Antibody variants against an Asp23/Gls24 family protein

The target is an Asp23/Gls24 family protein from Pseudonocardiaceae, or possibly one domain of it. The site is largely helical, with neighbouring strand and loop residues, and mixes small hydrophobic patches with polar and charged side chains.

Target sequence: MTAGATPDDPGLLAEAIANEVLGHPAVVRLDGGAFGALATHLPGRKVAGVRVTELGEPVEIGVVLRLTGSLPAVTGDLRTRVRAIAGDVPVHVEVTDVDTGEVPSEVDGTAPGTPEQPGKRVG

The binder is an antibody Fv with a heavy chain (HC) and a light chain (LC), starting from: VH: QVQLQQSGPRLVRPSQTLSLTCAISGDSKIFLVSIWSWIRQSPSRGLEWLGRTTVLVPSLNDYAVSVKSRITVNPDTSRNQFTLQLNSVTPEDTALYYCARHGNLERGNYFAYWGQGTLVTVSS VL: QSALTQPASVSGSPGQSITISCTGTSSDIGGYDAVSWYQQHPDKAPKVLLYDVSKRPSGVSSRFSGSKSGNTASLTISGLQAEDQADYHCSSVDGFSILVFGGGTKLTVL

The predicted pose of the binder on its target:
Amino acid sequence: MTAGATPDDPGLLAEAIANEVLGHPAVVRLDGGAFGALATHLPGRKVAGVRVTELGEPVEIGVVLRLTGSLPAVTGDLRTRVRAIAGDVPVHVEVTDVDTGEVPSEVDGTAPGTPEQPGKRVG
Amino acid sequence: QVQLQQSGPRLVRPSQTLSLTCAISGDSKIFLVSIWSWIRQSPSRGLEWLGRTTVLVPSLNDYAVSVKSRITVNPDTSRNQFTLQLNSVTPEDTALYYCARHGNLERGNYFAYWGQGTLVTVSS
Amino acid sequence: QSALTQPASVSGSPGQSITISCTGTSSDIGGYDAVSWYQQHPDKAPKVLLYDVSKRPSGVSSRFSGSKSGNTASLTISGLQAEDQADYHCSSVDGFSILVFGGGTKLTVL
């Protein structure tokens, strides 16, 4: 099914996906979405922002992205990387928020006029 | 806890293949899900990233342009180790070689843990 | 030639603050917030000090801080101590999957 030795364990698969996604420089963080529904549950913990239910089923990831050039290029690259791990299954990338990364400088240059808080949820 | 232990020859002749091994002790699950790199250091070039491996999916391996035609990084899941092979070496490949685990505490864009280093001399 | 430019050396006296710069381009430092800094004592492997520009791993002193503006990242060491004498390296992504280093900076504590 997969290009490599995909583990039989959905939890191990979810962890590998999370680490690859968090390694992407445009990803601020994984995000479990409303009520934490976008997650994979493991004994004693969960992988927020990565949902793997059964092997061969679609994989979902939720991410907060930094606005750095083309969001379609970033989500395309993420989908490609996740599919390489998860195999020939649909991969859905949900962008739950976009972080501009920097607070624009104002005329006085000493304090930003808008809070610079990466990772805040939309809503 | 995971520790990285390097091994391999210290002297390699020009035109030969340099092979180094990085063995991972501790939880083998961490080896499987993490991203691993080889990095080298020389007085003339400083630190130089050579390549990375995603253990479960070698198609995600990436290599530095400067060595891409000569390098292979191979994970071995049965031994919890990964190797560097650098073909057709010259004296310019003389360097202190490190293996490293990418960080996965919050991000994977940095080298959180390093092996002890292996000084390789390429000389006649 | 290193992909990122650092000063070859900096110096300071105990108790002072010093800053080490790392300059790249819009494809690396300017394009992402993926700058990391490493401290390396003689005959030792590098040790990570900062990642994502300014975040400290557990166990790293708050005397080490980081920032960036445009294509230049900075490491600041406050309250300089003798044991801070070491080489310091910056690193960044370049595009999505390539990693690059600066040439390194030797810090001398006078």

Numbering is sequential along each chain. Binder residues carry HC or LC, and unprefixed residues belong to the target. Every structure and outcome here reflects a computed picture of the interface, and none comes from an experiment.

In the starting design, HC Val33 rests on Leu12, Glu15 and Ala16, while HC Ile35, HC Arg52 and HC Thr54 gather around Glu20. HC Val57 and HC Leu60 cover Ala84 and Ile85. LC Tyr32 and LC Val93 meet Pro25, and LC Asp33 forms a salt bridge with Arg66. Each design is made from, and compared with, the best one so far, called the baseline.

LC Ser97→Gly scores above the starting design and becomes the baseline. In CDR-L3, the serine grazes Arg81, whereas the glycine grazes Pro25, and neighbouring LC Phe96 loses its packing against His24, Val74 and Asp77. Glycine may let the loop settle differently, but the contacts do not explain the gain.

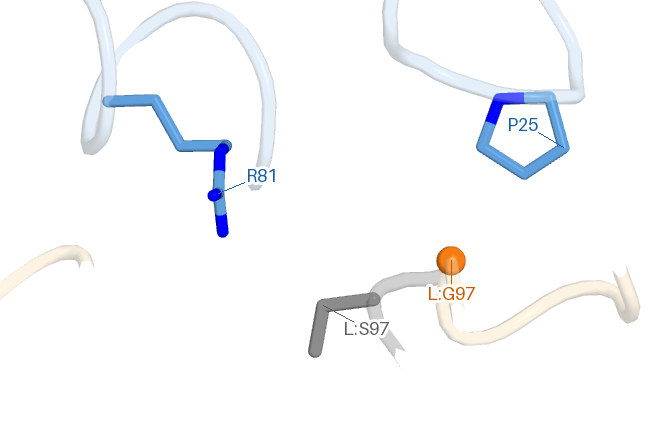
LC Ser97→Gly, with the old side chain in gray, the new residue in orange and target Pro25 and Arg81 in blue. In every panel, a dashed line is a polar contact in that particular model; a bond that most other predictions lack is treated as absent in the text.

LC Tyr32→Trp scores far below the baseline and is dropped. The CDR-L1 tyrosine lies against Pro25, Ala26, Arg66 and Thr68, but the tryptophan design cannot be placed reliably. The larger indole may not fit where the phenol does, although there are no dependable new contacts to confirm this.

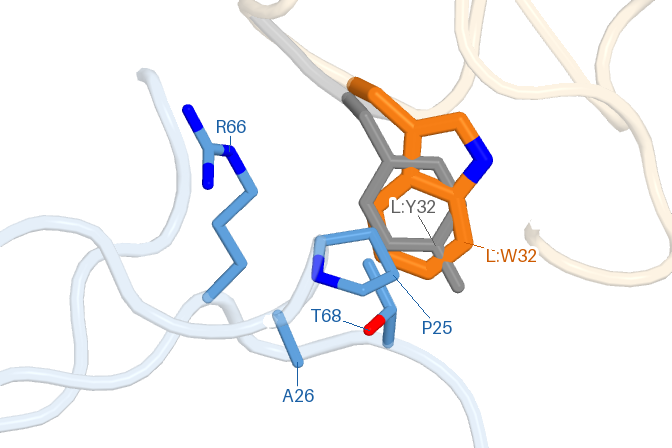
LC Tyr32→Trp laid onto the earlier pose, with target Pro25, Ala26, Arg66 and Thr68.

With HC Arg107→Phe, the design scores below the baseline, so arginine stays. This CDR-H3 residue brushes Leu22 and Val28, while phenylalanine finds no lasting partner. The binder moves, and HC Asn109 loses a hydrogen bond to the Gly23 backbone. A flexible polar side chain seems to suit this position better than a rigid ring.

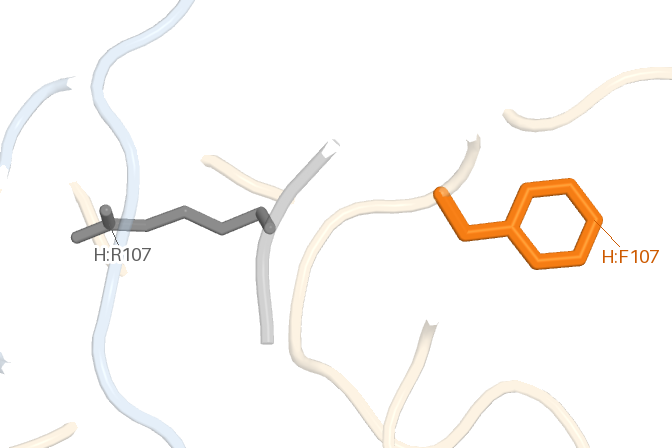
HC Arg107→Phe, with the earlier binder laid onto the new pose.

HC Val57→Ala scores far above the baseline and is carried forward. Alanine keeps the valine's contacts with Ala84 and Ile85, and within the same CDR-H2 loop, HC Thr54 takes over from HC Leu60 against Ile85. The smaller, unbranched side chain plausibly lets the loop sit more comfortably on the helix while still covering its hydrophobic patch.

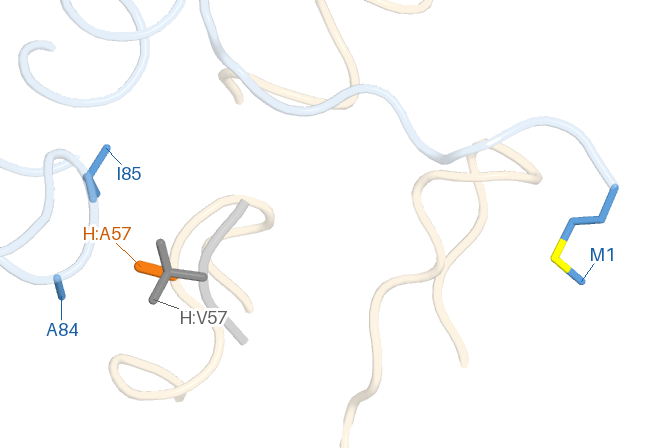
HC Val57→Ala with target Met1, Ala84 and Ile85.

HC Val33→Ile scores level with the baseline and is not kept. Either CDR-H1 residue contacts Leu12, Glu15 and Ala16 and hydrogen-bonds to Asn19 through its backbone. The extra carbon reaches no new partner, which suggests that valine already supplies the useful surface.

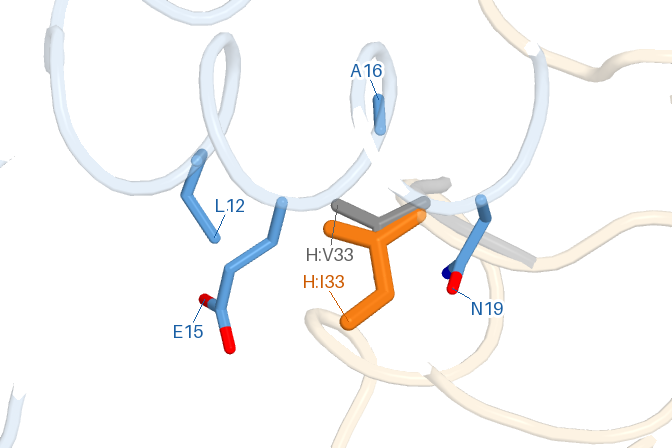
HC Val33→Ile with target Leu12, Glu15, Ala16 and Asn19.

The design with HC Gly103→Pro scores above the baseline and replaces it. Glycine has no consistent contact and proline only skims Asn19, but other CDR-H3 residues engage. HC Asn104 now lies against Asn19 and hydrogen-bonds to it, and HC Arg107 gains a hydrogen bond to the Pro25 backbone. Proline restricts backbone rotation, so it may hold the loop in a shape that presents these neighbours to the target.

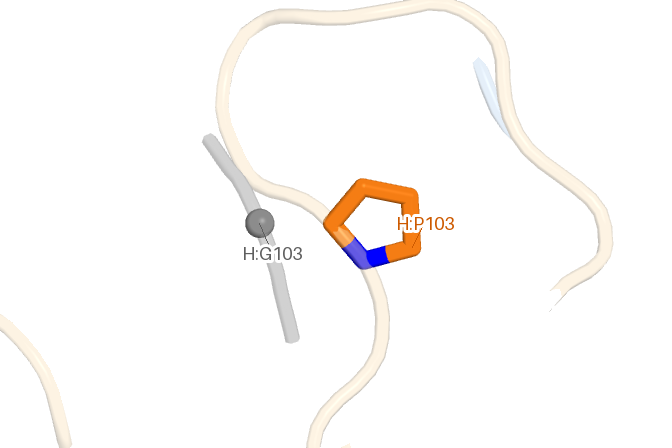
HC Gly103→Pro in close-up.

HC Gly108→Ser scores about the same as the baseline, which retains glycine. Marginal contact with Leu22 and Gly23 narrows to Leu22 alone. Elsewhere in CDR-H3, HC Leu105 gains packing against Glu15 while HC Arg107 loses its bond to the Pro25 backbone, and these changes may offset each other.

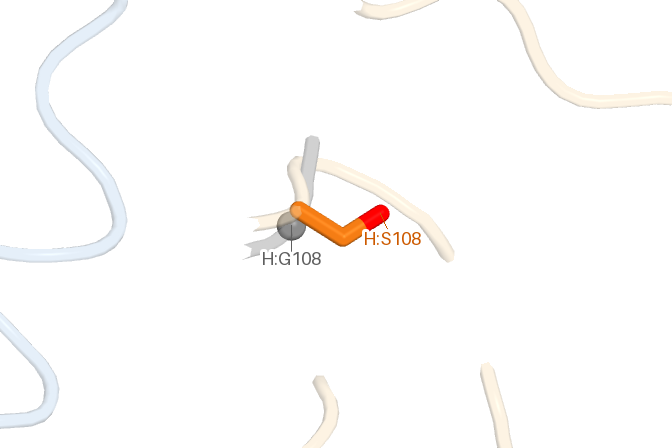
HC Gly108→Ser in close-up.

For HC Ile35→Val, the result is on a par with the baseline, and isoleucine stays. The shorter CDR-H1 side chain only just reaches Glu20, against which isoleucine packs, and HC Asn104 loses its packing with Asn19. Neither contact appears decisive.

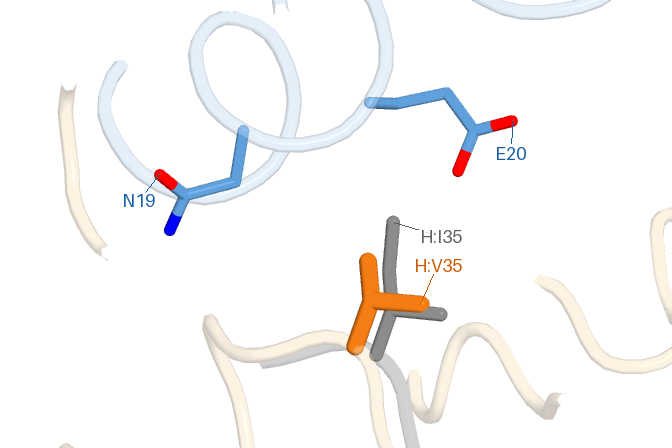
HC Ile35→Val with target Asn19 and Glu20.

HC Leu105→Ile scores below the baseline and is set aside. The leucine's backbone hydrogen-bonds to Asn19, whereas isoleucine lies against Val28 in an altered pose. LC Tyr32 gains contact with Arg66, but HC Asn104 loses its packing with Asn19 and HC Arg107 its bonds to the Pro25 and Val27 backbones. Branching next to the main chain may distort CDR-H3 at a cost the new packing does not repay.

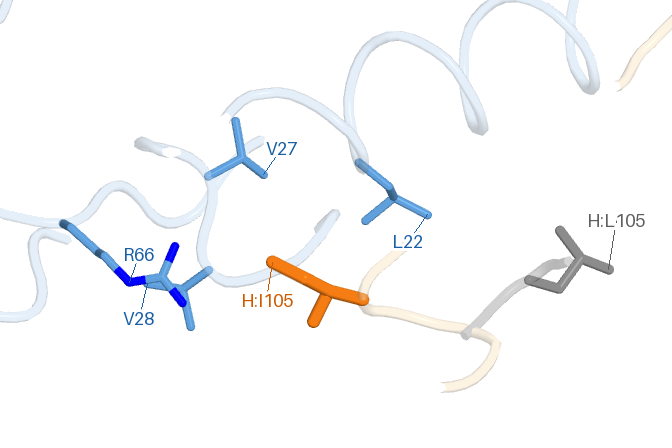
HC Leu105→Ile, with the earlier binder laid onto the new pose beside target Leu22, Val27, Val28 and Arg66.

Substituting HC Pro103→Arg gives a design that scores below the baseline, so proline remains. Both residues make only glancing contact with Asn19, yet the binder repositions. Since glycine and arginine both trail proline, the likely advantage here is backbone restraint.

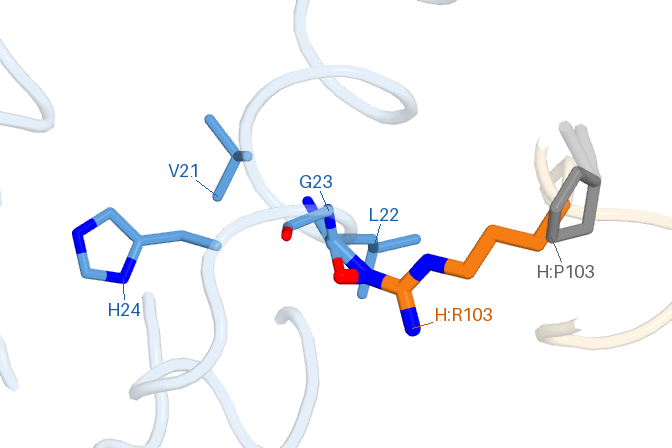
HC Pro103→Arg with target Val21, Leu22, Gly23 and His24.

HC Glu106→Asp scores below the baseline and is discarded. Either acid lightly touches Leu22, but with aspartate, packing is lost between HC Asn104 and Asn19, LC Tyr32 and Thr68, and LC Val93 and Pro25. The charge is unchanged, so side-chain length may influence how CDR-H3 and the adjacent light chain sit.

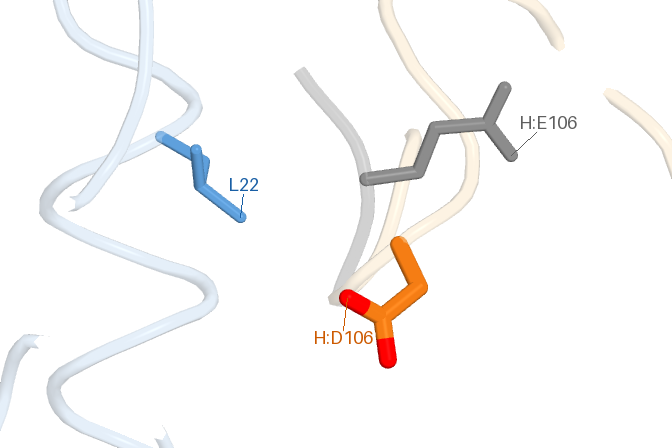
HC Glu106→Asp with target Leu22.

HC Leu60→His roughly matches the baseline and is not adopted. In CDR-H2, leucine contacts Glu20, Arg81 and Ala84, of which histidine keeps only Ala84. Compensation may come from a new salt bridge between HC Asp62 and Arg81, together with packing of HC Ile35 against Asn19 and HC Thr54 against Glu20.

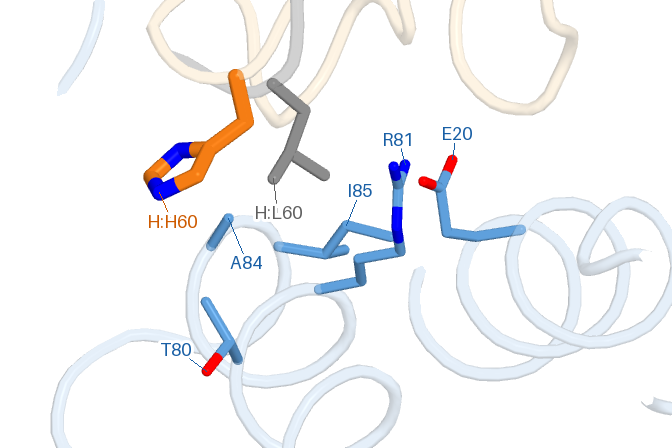
HC Leu60→His with target Glu20, Thr80, Arg81, Ala84 and Ile85.

With HC Ala57→Tyr, the design scores far below the baseline, and alanine is retained. Alanine sits against Ala84 and Ile85, whereas the tyrosine design has no trustworthy placement. The order of alanine, valine and tyrosine suggests that space between this loop and the helix is tight.

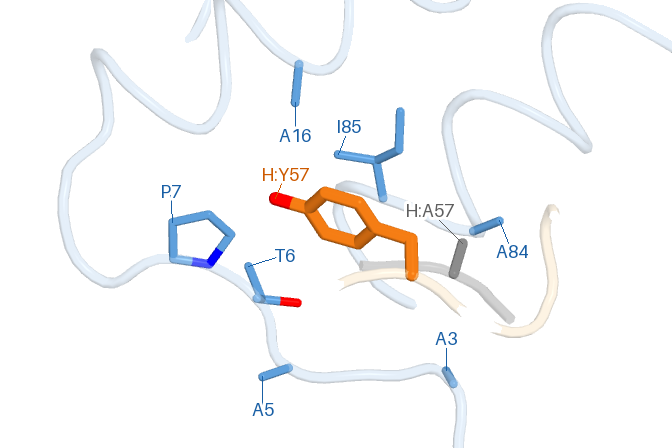
HC Ala57→Tyr with target residues including Pro7, Ala16, Ala84 and Ile85.

HC Thr54→Asn scores level with the baseline, which keeps threonine. Asparagine preserves the hydrogen bond from CDR-H2 to Glu20 but gives up the contact with Ile85. Donating to the carboxylate, which hydroxyl and amide can both do, seems the more relevant role.

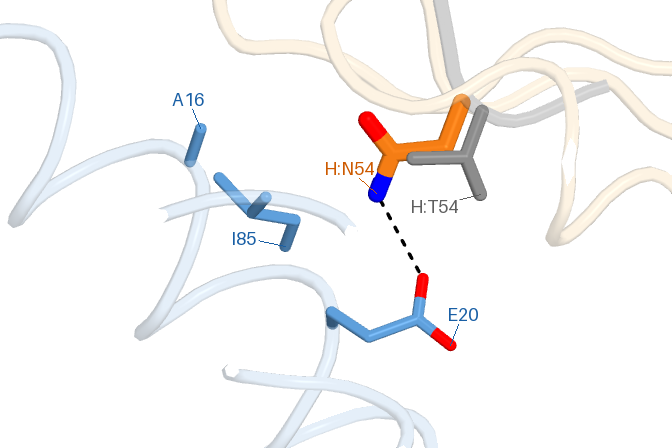
HC Thr54→Asn with target Ala16, Glu20 and Ile85.

HC Ile35→Asn makes no clear difference against the baseline and is not carried forward. A hydrogen bond to Glu20 replaces packing against it, the binder moves, and HC Asn104 loses its packing with Asn19. Glutamate offers both an aliphatic stem and a polar tip, which may be why isoleucine, valine and asparagine fare alike.

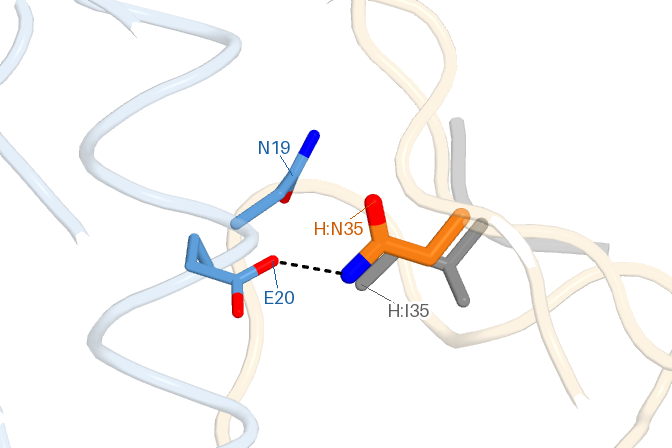
HC Ile35→Asn with target Asn19 and Glu20.

The best design overall carries LC Ser97→Gly + HC Val57→Ala + HC Gly103→Pro. It scores far above the starting design, and its interface is predicted with confidence.

Its sequence is: VH: QVQLQQSGPRLVRPSQTLSLTCAISGDSKIFLVSIWSWIRQSPSRGLEWLGRTTVLAPSLNDYAVSVKSRITVNPDTSRNQFTLQLNSVTPEDTALYYCARHPNLERGNYFAYWGQGTLVTVSS VL: QSALTQPASVSGSPGQSITISCTGTSSDIGGYDAVSWYQQHPDKAPKVLLYDVSKRPSGVSSRFSGSKSGNTASLTISGLQAEDQADYHCSSVDGFGILVFGGGTKLTVL

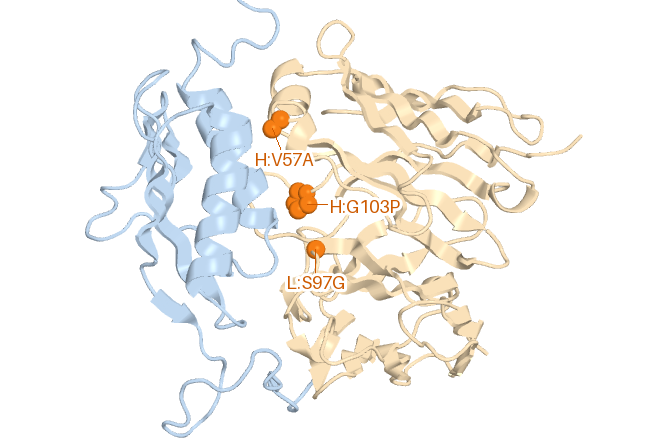
The final complex, with the target in pale blue, the binder in pale orange and the substituted residues as orange spheres.

Against this target, the predictions favor a small side chain at HC 57, facing Ala84 and Ile85, and a CDR-H3 loop with proline at HC 103. In that loop, HC Asn104 and the HC Leu105 backbone engage Asn19, while HC Arg107 bonds to the backbones of Pro25 and Val27. On the light chain they favor LC Tyr32 against Pro25 and Thr68, and LC Gly97 for reasons that remain unclear. Salt bridges from HC Arg52 to Glu20 and from LC Asp33 to Arg66 also feature in the modelled interface, though neither is tested by substitution.

The predictions tolerate valine or isoleucine at HC 33, a small hydrogen-bond donor at HC 54, and either the aliphatic or the polar residues tried at HC 35 and HC 60. They disfavor tyrosine at HC 57, tryptophan at LC 32 and phenylalanine at HC 107. They also argue for caution within CDR-H3, where even the conservative substitutions HC Leu105→Ile and HC Glu106→Asp disturb contacts made by other residues.